Side-chain recognition between a minibinder and a DUF4440 protein

The target is a DUF4440 domain-containing protein from Spirosomataceae. Its site combines an aromatic-rich helical surface with neighbouring strands and loops that carry charged and polar groups. All structures and binding effects described here are computed, not measured.

Target sequence: MNITNDRQQIEKLRLIVQEAENTGNLDMMAAILADDITVIAPGSPVINTKAGGVEFLRSWFDAFYIEISYESQDIEIREDLAYEWAIYQQTTTDKQTGEKASETGRMLWIYKKYNGAWLQHFIIWNTAA

Starting binder, 63 residues: VASLAEVIRAFSRFFPDLERRLRRAARGARKSDDPEAYVEEAARRNPDMGAGFRLLVKRMLRE

Here is the predicted structure of the unmutated complex.
Amino acid sequence: MNITNDRQQIEKLRLIVQEAENTGNLDMMAAILADDITVIAPGSPVINTKAGGVEFLRSWFDAFYIEISYESQDIEIREDLAYEWAIYQQTTTDKQTGEKASETGRMLWIYKKYNGAWLQHFIIWNTAA
Amino acid sequence: VASLAEVIRAFSRFFPDLERRLRRAARGARKSDDPEAYVEEAARRNPDMGAGFRLLVKRMLRE
Repeated sequence: MNITNDRQQIEKLRLIVQEAENTGNLDMMAAILADDITVIAPGSPVINTKAGGVEFLRSWFDAFYIEISYESQDIEIREDLAYEWAIYQQTTTDKQTGEKASETGRMLWIYKKYNGAWLQHFIIWNTAA
Repeated sequence: VASLAEVIRAFSRFFPDLERRLRRAARGARKSDDPEAYVEEAARRNPDMGAGFRLLVKRMLRE
């Protein structure tokens, strides 16, 4: 499998993440997370299980509508390991009140190939001041 | 739609001391001459939850 195909698969995963967040689709998100995922949210204890990552997202989707977009800055691929980082723009809408708030930040993903399929292995982000 | 109490309980697994931080911010905003400016500053001091902190303080002020 060549680098161009791997790059297209990784770009597709990022678009799946964006769609899942924009529609609140936990099943879509869970399908692309590795079982051994690490998630590091700002100020949060490290989440090192897929179940924990799904529950983190469920908490967000239950409370808020998310509108997010990513501007990819770099993708590097070496055999079965890759990283990507992106600038994100997010508007969050409170489901109860309709209030909106926006933020921008930086997201890093590490991807790993498991039995020929790329999955997200590591996620870390921070907010821009 | 999940209640504020349910939302805070769920998020408290992931954001330390969240309920206390939200209540402190809401209390300060209620006493402030400019509640919206107070909430914005409180959100800046509590960046871990990003925009969510601001929104939950505002929800708390409505209750």

Each variant carries changes to the binder and is compared with the incumbent, the best design so far.

Variant F15N+P47V+R59L, assessed against the target, shows a large predicted loss in affinity and has no reliable pose. In the incumbent, loop residue F15 lies against target F56 and W60, while P47 grazes target T127. R59, in helix 4, forms a salt bridge with target D94 and a hydrogen bond to Q96. Asparagine gives up aromatic surface and leucine gives up charge; either could be costly.

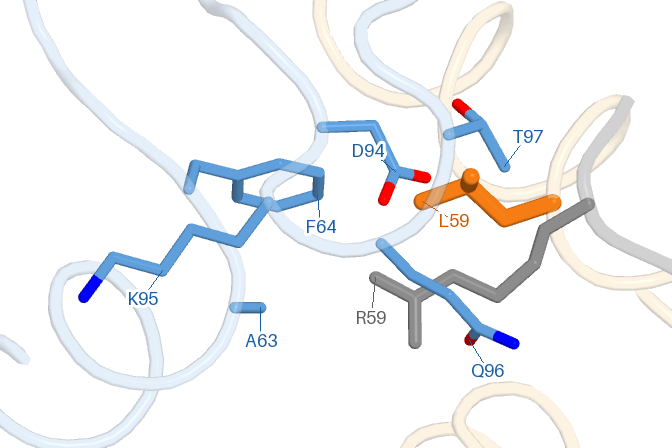
R59L on the incumbent's pose near target D94, Q96 and T97, with the old side chain gray, the new orange and target residues blue. Each close-up shows one of several predicted models, with close polar atoms joined by dashes; the description keeps to bonds found in a majority of the models.

Consider F11Y+G52A+R59Q, which is expected to worsen binding greatly, leaving no dependable model of the complex. F11, in helix 1, rests on target S59, W60, A63 and F64, where an added hydroxyl might lack a partner. Alanine may crowd target W60 and F64, which G52 only brushes, and glutamine cannot preserve the salt bridge of R59.

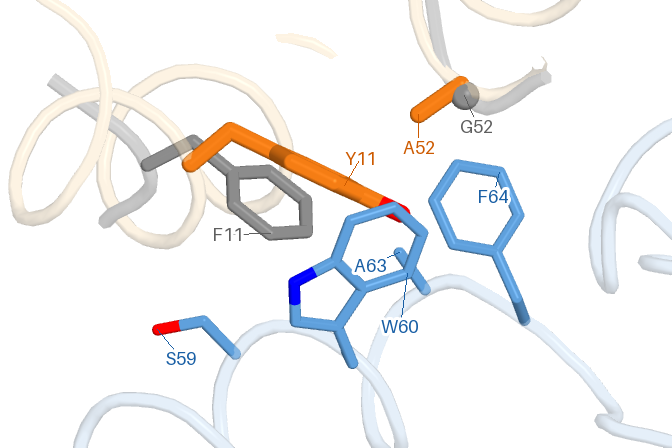
F11Y+G52A on the incumbent's pose, near target S59, W60, A63 and F64.

Predicted binding after F11L+P47S is worse than that of the incumbent. Leucine keeps contact with target S59 and W60 but no longer reaches A63 or F64, suggesting that it underfills the space occupied by the ring. Serine 47, like the proline, only skims target T127.

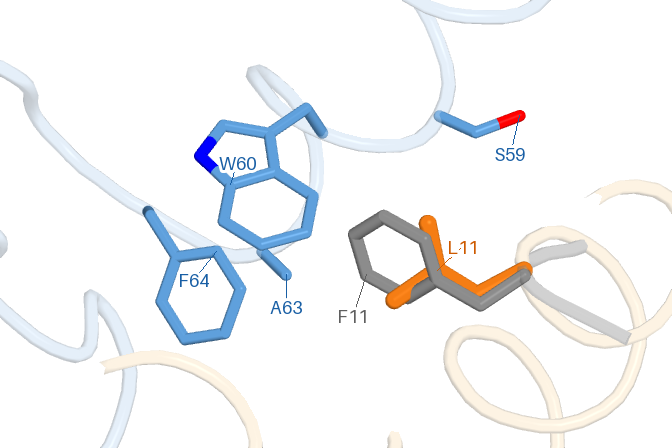
F11L beside target S59, W60, A63 and F64.

The computed effect of A2P+P47S+A51G on affinity is beneficial, and this variant becomes the incumbent. Proline, in the N-terminal loop, settles against target D62, which alanine hardly met. Glycine 51, in helix 4, loses contact with target A101 but retains the backbone hydrogen bond to E103. Serine 47 remains peripheral, and F11 lets go of target A63. A stiffer terminus or a closer backbone approach could help, but no single change can be credited.

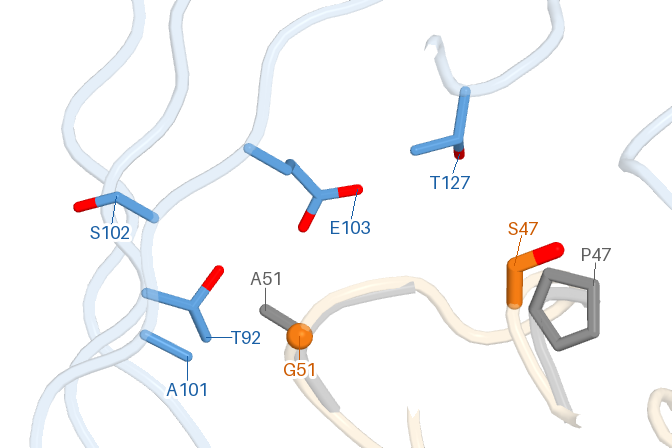
A51G+P47S near target A101, E103 and T127.

Variant D48S+L56M brings a predicted loss in affinity. Loop residue D48 packs against target P42 in the incumbent, and L56 of helix 4 against target F64; both replacements make only glancing contact. Binder F15 also loses target W60. New contacts, from binder P2 to target A63 and binder L55 to target T93, apparently fail to compensate.

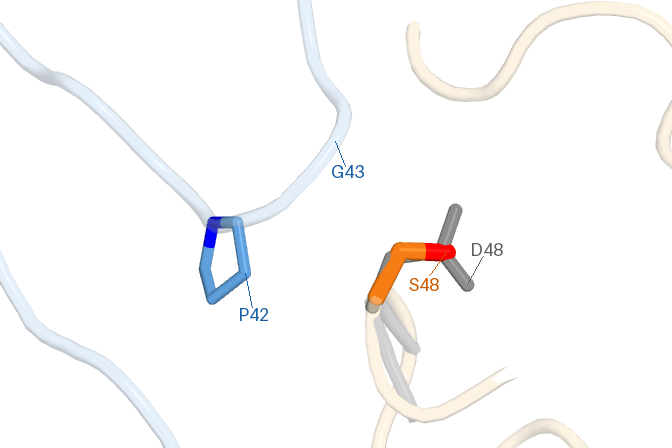
D48S beside target P42 and G43.

Consider A10S+F11L, which in the models tends to worsen binding. Position 10, in helix 1, stays at the fringe of target S59. Leucine 11 again misses target F64, although binder L55 picks up target T93. Two losses sharing F11L, with different companion changes, suggest that the reach of phenylalanine matters.

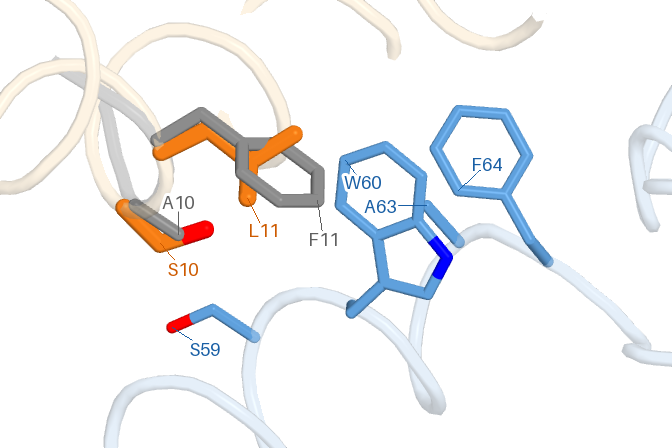
A10S+F11L near target S59, W60 and F64.

Binding after P2Y+F15V is predicted to be far worse than the incumbent's, and no pose can be trusted. Tyrosine replaces the compact proline lying on target D62. Valine, though hydrophobic, is short and branched, and probably cannot cover target F56 and W60 as the phenyl ring does.

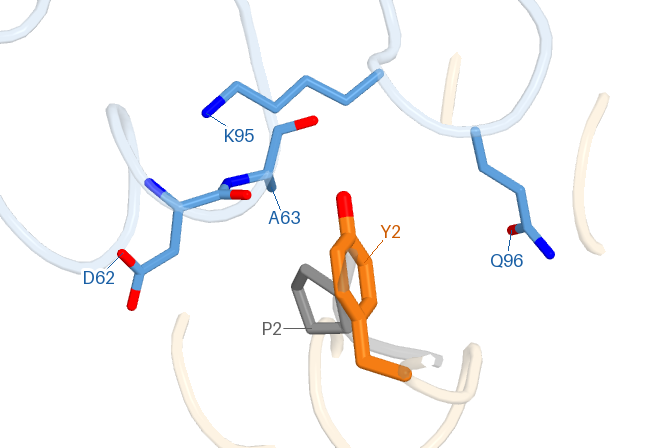
P2Y on the incumbent's pose, near target D62, A63, K95 and Q96.

The expected effect of D48F+G51L+R59L on affinity is strongly detrimental, with the binder's placement unresolved. Bulky groups arrive beside target P42 and at the backbone hydrogen bond to target E103, where they may not fit. Leucine 59 also removes the charge that pairs with target D94.

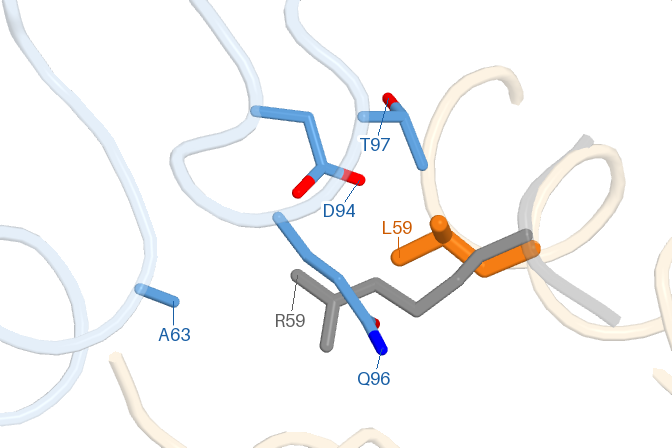
R59L on the incumbent's pose, near target D94, Q96 and T97.

Variant V7D+G52L+R62L gives a large computed loss in affinity and no credible pose. V7, in helix 1, lies on the methyl group of target A63, a poor partner for a carboxylate. Leucine 52 adds bulk near target W60 and F64, and leucine 62 cannot maintain the salt bridge from helix 4 to target E99. Any of these could contribute.

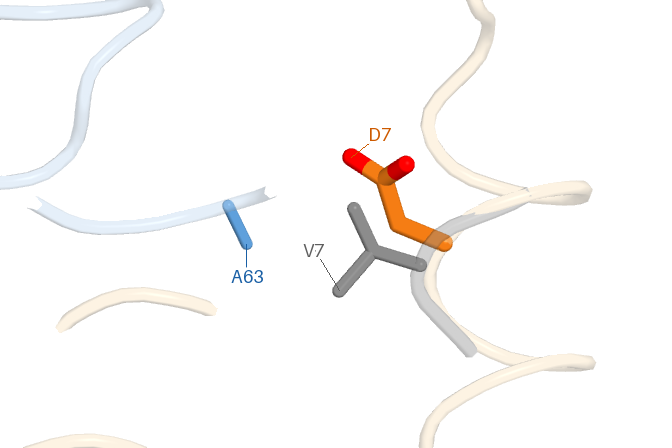
V7D on the incumbent's pose, beside target A63.

Consider A10K+R13Y+G51Q, which is predicted to weaken binding. Lysine gains a salt bridge with target D62, and glutamine spreads over target A101, S102 and E103 while keeping the backbone hydrogen bond. Tyrosine 13 finds no lasting partner, but the arginine only grazed target E55. The contacts do not explain this loss.

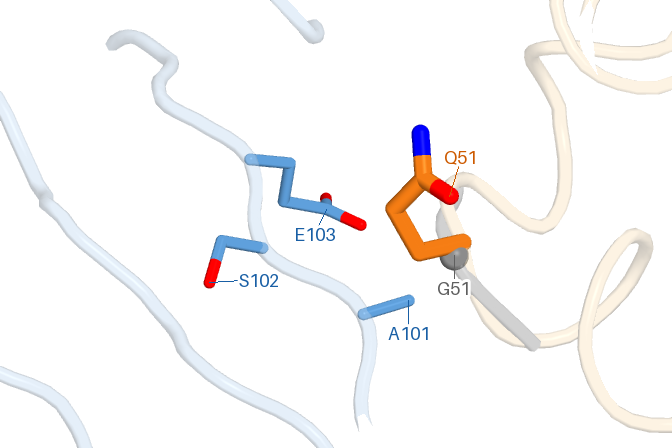
G51Q beside target A101, S102 and E103.

Modelled binding after V1M+P16S is much worse than that of the incumbent, without a well-defined pose. V1 lies against target K95 and Q96, while P16 scarcely meets target G43. Losing proline might loosen the loop bearing binder F15, though the contacts alone leave the size of the effect unexplained.

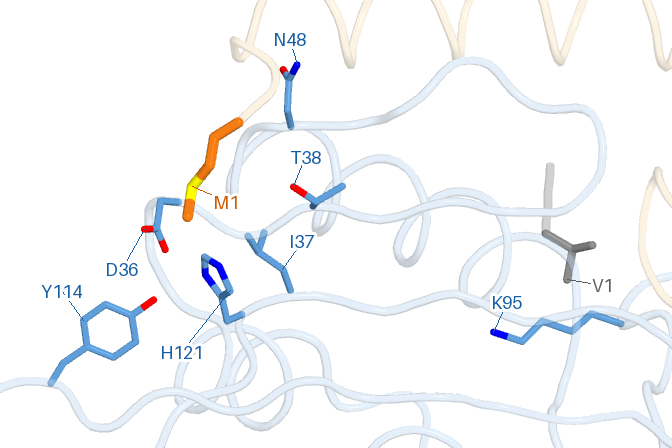
V1M on the incumbent's pose, with target residues including D36, I37, T38 and K95.

The predicted effect of F15M+M49Y on affinity is severely detrimental, and the docking is uncertain. Both loop positions touch target W60 in the incumbent. Position 15 trades a flat ring for a flexible chain and position 49 does the reverse, plausibly spoiling the fit around the tryptophan.

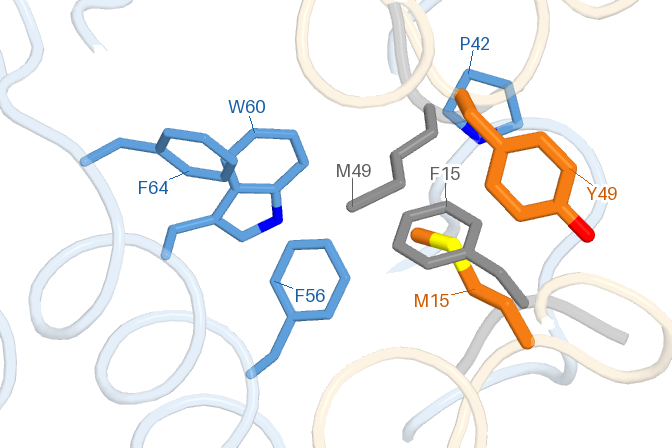
F15M+M49Y on the incumbent's pose, near target P42, F56, W60 and F64.

Variant P2K+D48L+R59W shows a large predicted drop in affinity and adopts no convincing pose. Lysine could in principle pair with target D62, but sacrifices proline's rigidity, while leucine alters the contact with target P42. Tryptophan, like the other replacements for R59, offers target D94 no positive charge.

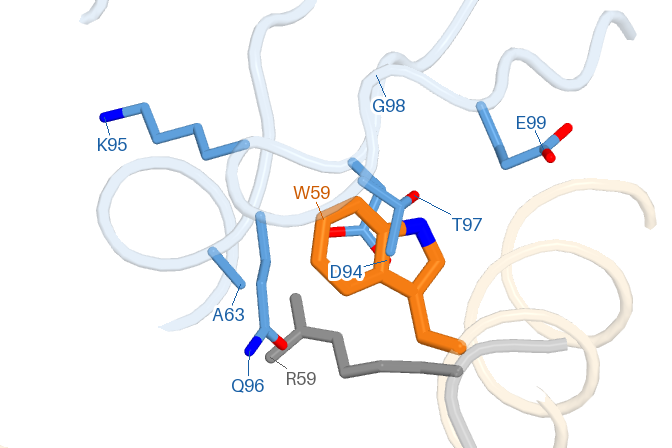
R59W on the incumbent's pose, near target D94, Q96, T97 and E99.

Consider F11V+R13Y+K58S, which is expected to worsen binding greatly. The binder moves to a different pose. Valine 11 meets target Y83, L108 and I110 instead of S59, W60 and F64, and tyrosine 13 hydrogen-bonds to target R78 and E79. K58 of helix 4 had a salt bridge with target E99, whereas serine only brushes N126. The shift probably reflects lost anchors at the original site.

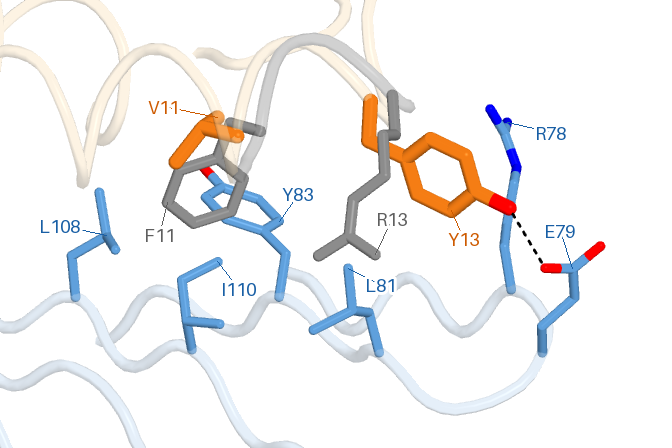
F11V+R13Y with the old binder laid onto the new pose, near target R78, E79, Y83, L108 and I110.

Predicted binding after R54F+L55Y falls far below the incumbent's, with no secure pose. In helix 4, R54 is marginal to target A101, but L55 nestles among target F64, T92, D94, E99, K100 and A101. A longer, rigid tyrosine may not fit these close surroundings, making it the likelier cause.

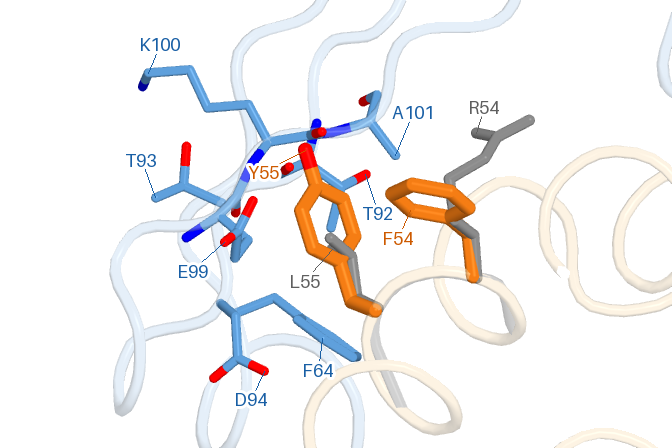
R54F+L55Y on the incumbent's pose, near target F64, T92, D94, E99, K100 and A101.

The computed effect of F15Y+R54Y on affinity is beneficial, and this variant becomes the incumbent. Tyrosine 15 preserves the ring's packing against target F56 and W60 and adds a hydrogen bond to W60, presumably through its hydroxyl. Tyrosine 54 only skirts target K100 and A101. The contacts point to position 15, although neither change is tested alone.

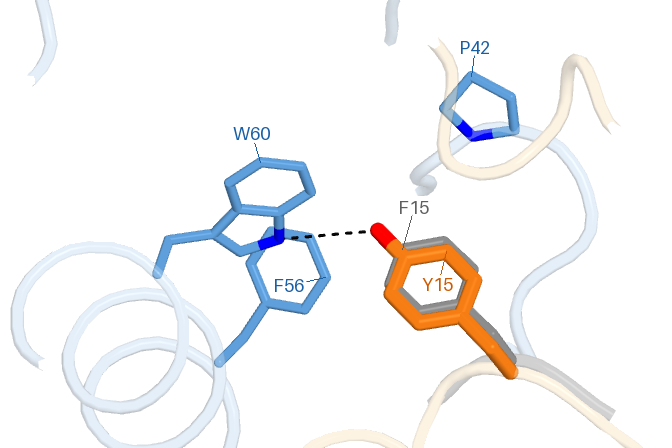
F15Y beside target P42, F56 and W60.

The best design overall carries A2P+F15Y+P47S+A51G+R54Y. It is predicted to bind far better than the starting binder, and its interface is modelled with confidence.

Final binder: VPSLAEVIRAFSRFYPDLERRLRRAARGARKSDDPEAYVEEAARRNSDMGGGFYLLVKRMLRE

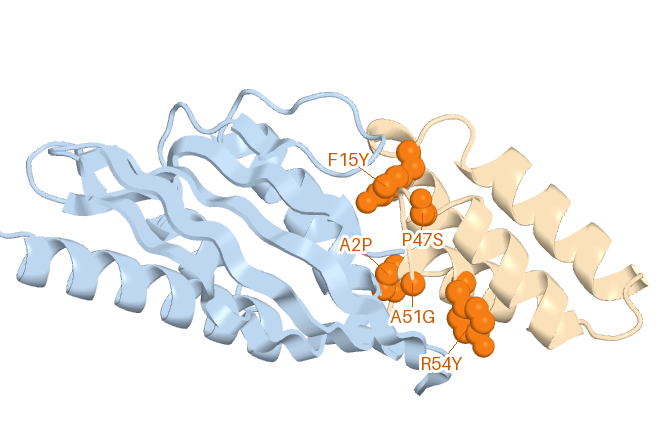
The final complex, with the target pale blue, the binder pale orange and side chains that differ from the start as orange spheres.

The predictions favor an aromatic centre on the binder: phenylalanine at 11 to span target W60 and F64, tyrosine at 15 to pack and hydrogen-bond at W60, and the unvaried F14 against target I47, E55 and F56. Aliphatic V7, M49, L55 and L56 complete the packing. Binder R59 and R62 supply positive charge for target D94 and E99. Proline suits position 2, and glycine suits 51, whose backbone bonds to target E103.

Because the changes come in combinations, the cautions are inferences. The predictions disfavor non-aromatic residues at binder positions 11 and 15, added bulk at 51, 52 and 55, and loss of charge at 59 or 62. They favor keeping the existing fit while adding a hydrogen bond where a partner is already close.